User: The target is a Myb/SANT-like domain-containing protein from Rhododendron, possibly a single domain of it: MASKIWSEAEESQLLSALTSTIQSPMWNAEQGTFNPSYVNYLQGLMAVEFPDAPIEDFHIKTKITSWKQTCKIIMNLIHAPGFDWDPTRHEVVAKDDVWVAYLQDHPQAKMAKGVQFPQFNDWCLCFVRPNP

The starting binder is a nanobody: QVQLVESGGGVVQAGGSLRLSCAASGSGIIILKPAWYRQAPGNVRRLVAAIRSPSTSVNYEDSVRGRFTISRDNAENTVSLQMNSLKPEDTAIYYCNVIFVDISEFQIYTSWGQGTQVTVSS

Predicted starting complex, target first:
Amino acid sequence: MASKIWSEAEESQLLSALTSTIQSPMWNAEQGTFNPSYVNYLQGLMAVEFPDAPIEDFHIKTKITSWKQTCKIIMNLIHAPGFDWDPTRHEVVAKDDVWVAYLQDHPQAKMAKGVQFPQFNDWCLCFVRPNP
Amino acid sequence: QVQLVESGGGVVQAGGSLRLSCAASGSGIIILKPAWYRQAPGNVRRLVAAIRSPSTSVNYEDSVRGRFTISRDNAENTVSLQMNSLKPEDTAIYYCNVIFVDISEFQIYTSWGQGTQVTVSS
């Protein structure tokens, strides 16, 4: 299947739906996952908002998975020594030698170097577990 | 771990202004959603204003729209509420609220200030 190119408006709507429902029975706080039938609900909601852009369940699942993976990469980076989070630029910051050393052991984190993540705070709300 | 200290409350005449401030203290935190709530006598605590990060969109209660302005200072970990054209019905205890991530454990917490009284006399 061809990959979907998500518009900013589509991402914003999906993310807004996720953040507004994280306290509902669709969200399993213990497992940090959404109920499978909720993906069908999200697909229906997206079809109403974007009737000319067919968005299937697997597009939604893939997008959520990608957000969760990126969120985890950023969390691991900012937890590591020498890294920090710039909340104004929405960017992971560190000296170049710190990046070089980290990337030797964590090559997938290269995707975050020099990239701004304006959605990161919303990802945290969706995917990071609340403290009981 | 995060302490929220509100300031700026008090007694003011109708039509006046106050600026509430909320200072968040604590190391290794990321503030996700700063907000102000208020609780008038005999009522439940209700949202007054919140900043939805990172889009910087702001939600205001309808009755305060155009009169109140919420803002944040990321460098100082401070959230403020500028309240203009105050009315007697704005009389309430105002609470600072933040949702945040503690970087050391990467868990989401909610923290509330102790509340600051705002009294608007006619």

Where do they meet?

Reply: The site includes the target's helical stretches around M75 to H79 and F120 to L125, the W85 to H90 region, and the loop from V128 to N131. The nanobody reaches it mainly through CDR1 and CDR3, with help from CDR2 and framework residue N74. Numbering is sequential along each chain, without an antibody scheme. All structures and effects here come from computational predictions of the interface, not from measurements.

User: What does L32F do in the binder's CDR1?

Reply: It is predicted to destabilize the complex greatly. L32 nestles against the target's N121, C124 and L125, whereas phenylalanine leaves no reliable binding arrangement. A rigid ring may fit this spot poorly.

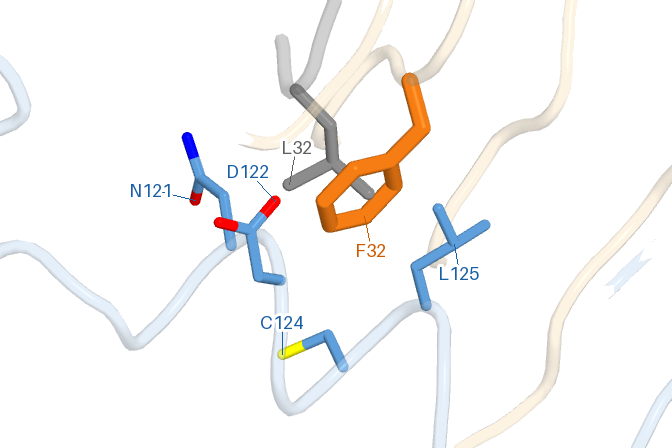
L32F near target N121, D122, C124 and L125, with the old side chain gray, the new one orange and target residues blue. Here and below, any dashes link polar atoms that lie close in one sampled model; the text follows the consensus of the predictions, so the two can differ.

User: How about Y109L, in CDR3?

Reply: Predicted stability is essentially unchanged, so the starting design remains the running best. Leucine touches the target's N131 as tyrosine does, and binder V101 picks up target M75. The aromatic ring seems dispensable.

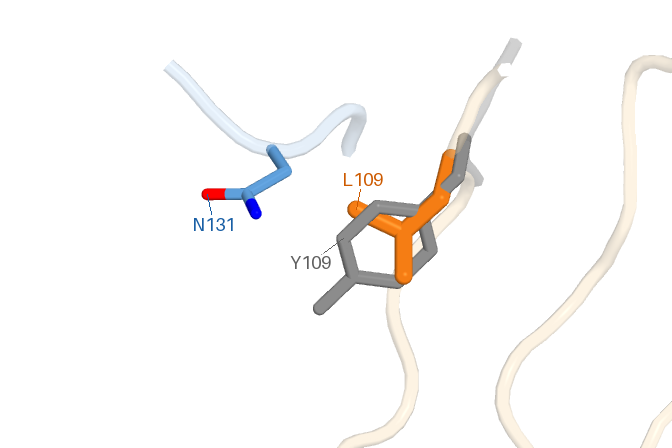
Y109L beside target N131.

User: And F106W+I108E, both in CDR3?

Reply: Together they are predicted to destabilize the complex severely. F106 lies against the target's M75 and H79. I108 touches target L125 and V128, while its backbone hydrogen-bonds to the backbone of R129 and N131. The variant cannot be placed with confidence. Extra bulk at 106 or a charge on a hydrophobic patch could be responsible, but the two cannot be separated.

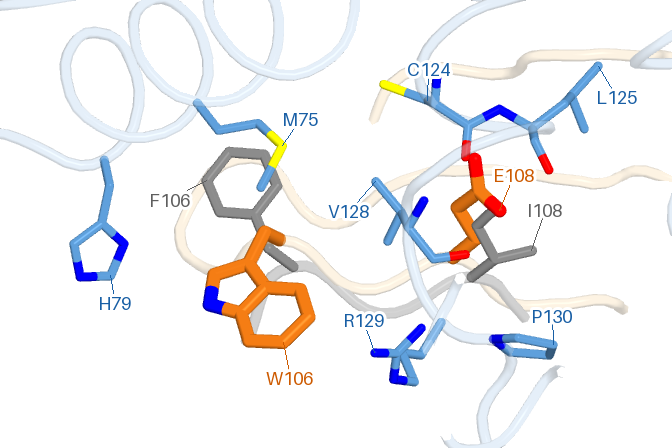
F106W+I108E laid onto the earlier pose, near target M75, H79, L125, V128 and R129.

User: What happens with I103P in CDR3?

Reply: The mutation is predicted to destabilize the complex. I103 rests on the target's I78 and makes a backbone hydrogen bond to H79; with proline, the pose is uncertain. Proline restricts the backbone and lacks an amide hydrogen, either of which might disturb this loop.

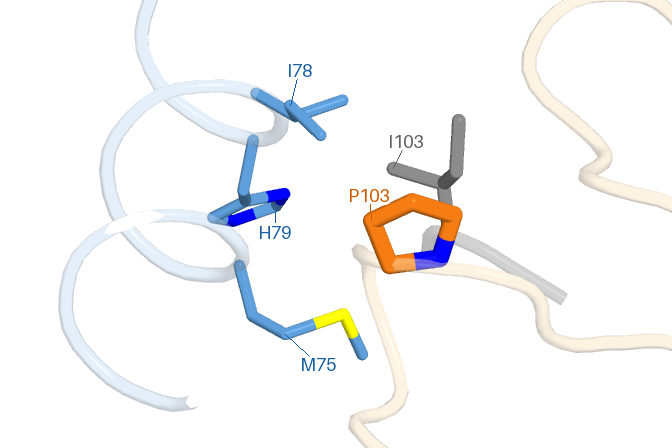
I103P near target M75, I78 and H79.

User: What about I31T in CDR1?

Reply: The prediction is a destabilized complex, with no dependable pose. I31 only grazes the target's N121, so its contacts do not explain the loss. It may help shape CDR1.

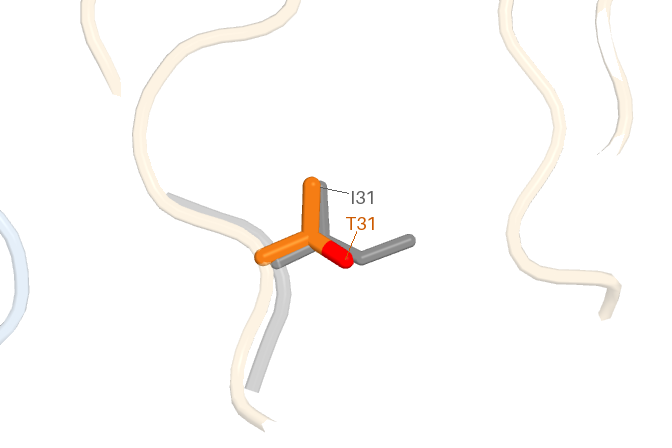
I31T, with no target residue close enough to be drawn.

User: How does L32E+S53Y fare, across CDR1 and CDR2?

Reply: Strong destabilization of the complex is predicted. Both original residues touch the target's N121, with L32 also reaching C124 and L125, and the variant has no settled placement. Glutamate may be costly to bury and tyrosine may crowd the site, though neither is examined alone.

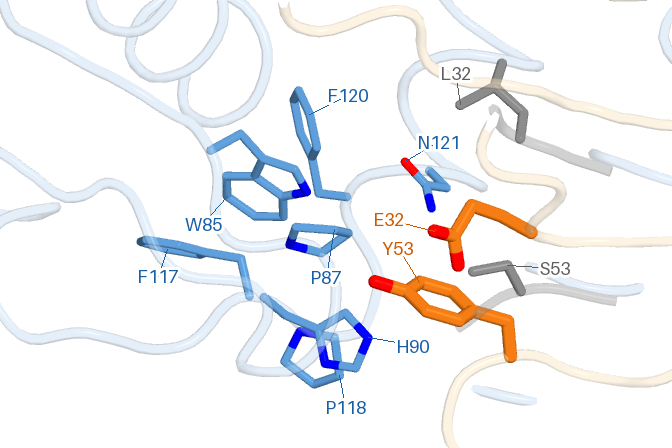
L32E+S53Y, with target W85, H90, P118, F120 and N121 among the residues drawn.

User: What is the effect of I30S in CDR1?

Reply: It is predicted to destabilize the complex sharply. I30 sits against the target's aromatic W85 and F120, and no trustworthy pose emerges with serine. A small polar side chain probably cannot replace that hydrophobic contact.

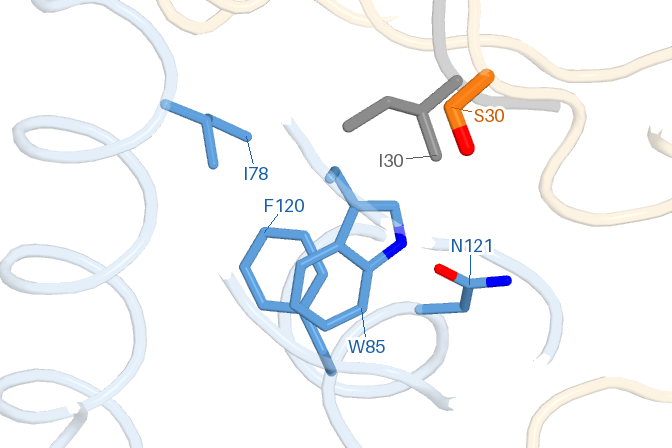
I30S laid onto the earlier pose, near target I78, W85, F120 and N121.

User: And L32P?

Reply: The complex is predicted to be greatly destabilized. Leucine's fit against target N121, C124 and L125 gives way to an unresolved arrangement. Proline has less reach and may also distort CDR1.

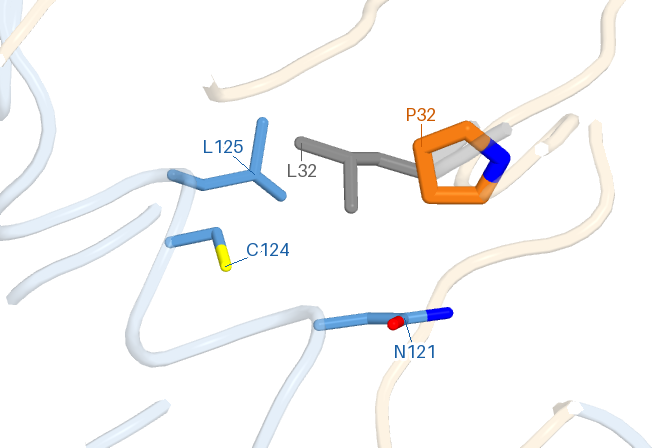
L32P laid onto the earlier pose, near target N121, C124 and L125.

User: What does L32F+Y109I give?

Reply: This pair is predicted to destabilize the complex heavily. It alters the side chains facing the target's N121 to L125 helix and N131, and the pose is unreliable. L32F alone causes a large loss, so it could account for the result, leaving Y109I's effect unknown.

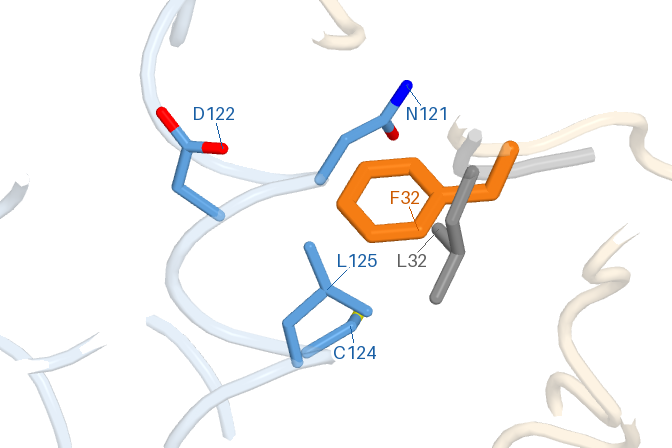
L32F from the paired design, laid onto the earlier pose near target N121, D122, C124 and L125.

User: How does F100Y in CDR3 do?

Reply: It is predicted to stabilize the complex, and this design becomes the running best. Neither ring makes lasting contact with the target, and binder I103's backbone hydrogen bond to target H79 drops out, so the contacts do not explain the gain. The added hydroxyl might influence the loop's shape.

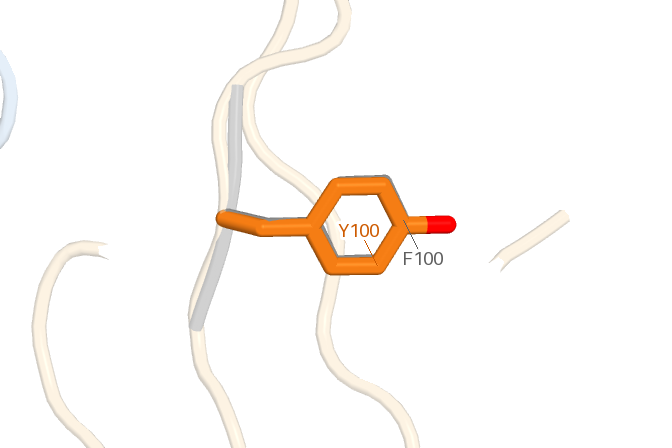
F100Y, with no target residue close enough to be drawn.

User: What about I108L on that background?

Reply: The prediction is that it stabilizes the complex, so I108L joins F100Y in the running best. In the preceding design, isoleucine's side chain touches only the target's V128. Leucine reaches L125, V128 and R129 and keeps the backbone hydrogen bonds to R129 and N131. Branching farther from the backbone may suit this surface better.

Elsewhere, binder I99 meets target L125, F106 meets I78, and Q107 hydrogen-bonds to N131, while binder I30 loses target F120 and S53 loses N121.

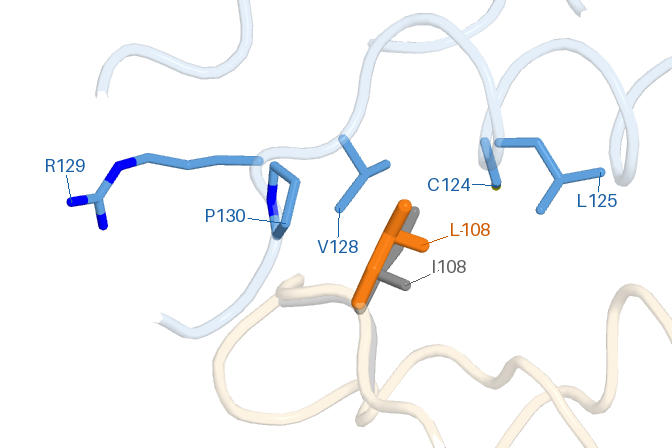
I108L among target C124, L125, V128, R129 and P130.

User: And P54R+I103L, in CDR2 and CDR3?

Reply: A large destabilization of the complex is predicted. P54 fits against the target's H90 and P118, whereas arginine touches Q119 instead. L103 keeps isoleucine's contact with target I78 and the backbone hydrogen bond to H79, which is present again in the running best.

Binder R52 and N74 lose hydrogen bonds to target T19 and P87, respectively, and V101 leaves C124. The pattern suggests that long, charged arginine displaces CDR2, but neither mutation is isolated.

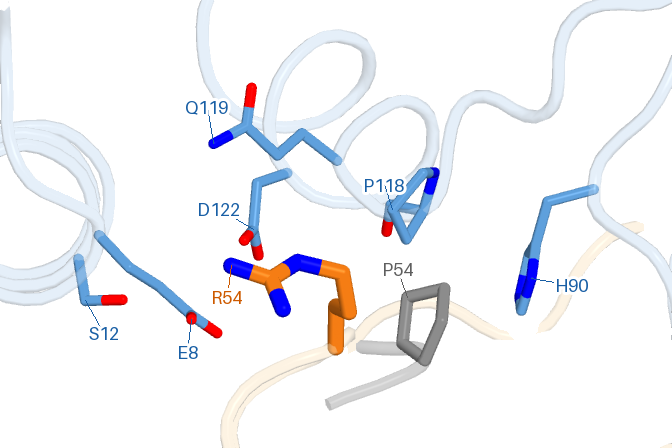
P54R, with target H90, P118, Q119 and D122 among the residues drawn.

User: What does S57I+F106Q do in those same loops?

Reply: The pair is predicted to stabilize the complex, and both mutations enter the running best. S57 has no persistent target contact, and isoleucine just brushes target S16. F106 touches target M75 and I78, while glutamine keeps only M75. Binder V101 also gains M75, and S104 forms a backbone hydrogen bond to target H79. A more flexible side chain at 106 may let CDR3 settle differently, but the credit cannot be divided.

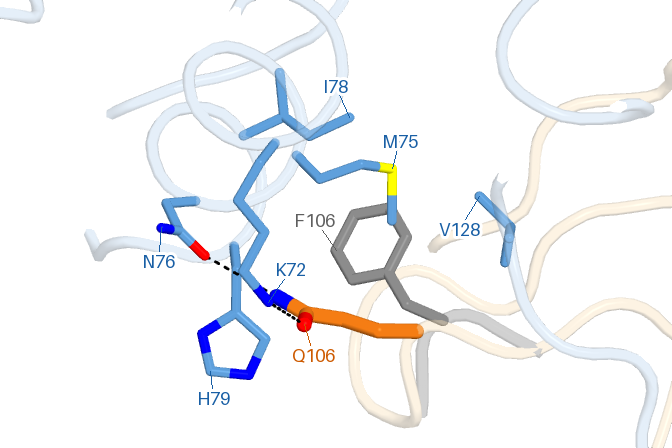
F106Q near target K72, M75, N76, I78, H79 and V128.

User: How about L32S?

Reply: Serine is predicted to destabilize the complex. It still touches the target's N121 and L125 and hydrogen-bonds to N121's backbone, but loses leucine's contact with C124. Binder I31 and R52 gain hydrogen bonds to target N121 and S16, respectively, and L108 trades R129 for C124. These polar gains apparently cannot replace leucine's hydrophobic fit, which seems to depend on both size and shape.

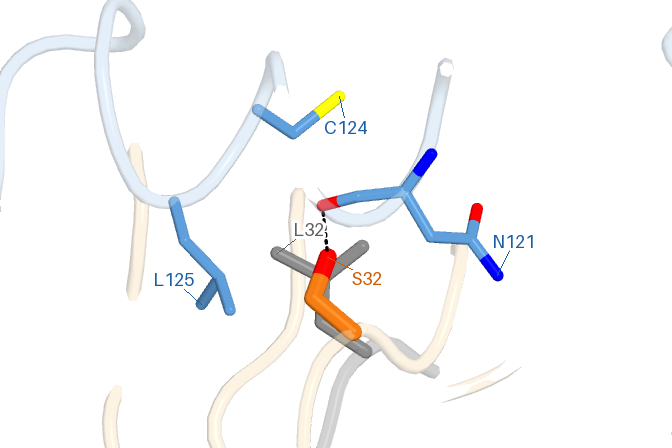
L32S beside target N121, C124 and L125.

User: What happens with R52L+Q107T, in CDR2 and CDR3?

Reply: No appreciable change in stability is predicted, and the running best stands. Leucine gives up R52's hydrogen bond to target T19, and threonine touches target N131 without glutamine's hydrogen bond. Binder S53 gains contact with target T19 and a hydrogen bond to D122, while P54 leaves H90 and P118. The gains and losses may offset each other.

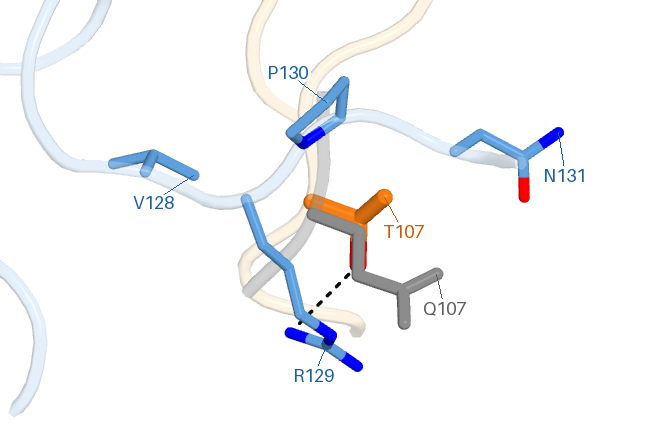
Q107T near target V128, R129, P130 and N131.

User: Which design is best overall?

Reply: The one carrying S57I+F100Y+F106Q+I108L. It is predicted to stabilize the complex greatly relative to the start, and its interface is modelled with confidence.

Its sequence is: QVQLVESGGGVVQAGGSLRLSCAASGSGIIILKPAWYRQAPGNVRRLVAAIRSPSTIVNYEDSVRGRFTISRDNAENTVSLQMNSLKPEDTAIYYCNVIYVDISEQQLYTSWGQGTQVTVSS

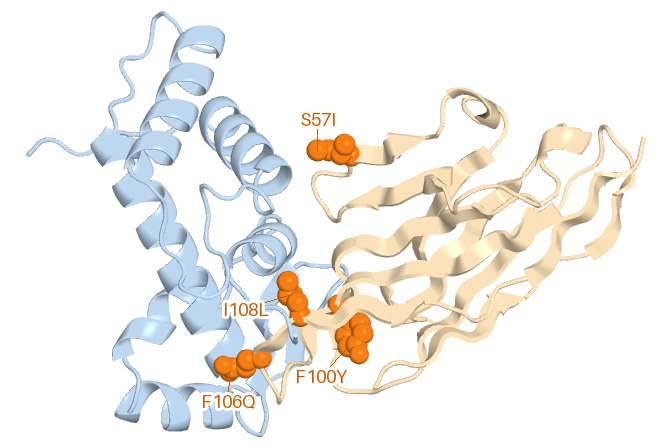
The whole final complex, with the target pale blue, the binder pale orange and side chains that differ from the start as orange spheres.

User: What does this target want from a binder?

Reply: The predictions favor well-fitted aliphatic side chains at the core of the interface: binder I30 against target W85, L32 against N121, C124 and L125, and L108 along L125 and V128 to P130, with its backbone bonded to R129 and N131. Binder I99, V101 and I103 extend that hydrophobic surface across target L125, C124, M75 and I78.

They also favor keeping I31 and having tyrosine at 100, although neither makes much target contact, along with I57 and Q106 as a pair. Position 109 accepts tyrosine or leucine, and the hydrogen bonds from R52 and Q107 appear replaceable.

They disfavor serine at 30, threonine at 31, phenylalanine, proline or serine at 32, and proline at 103. Charged replacements at 32, 54 and 108 also look risky, though each appears only alongside another mutation.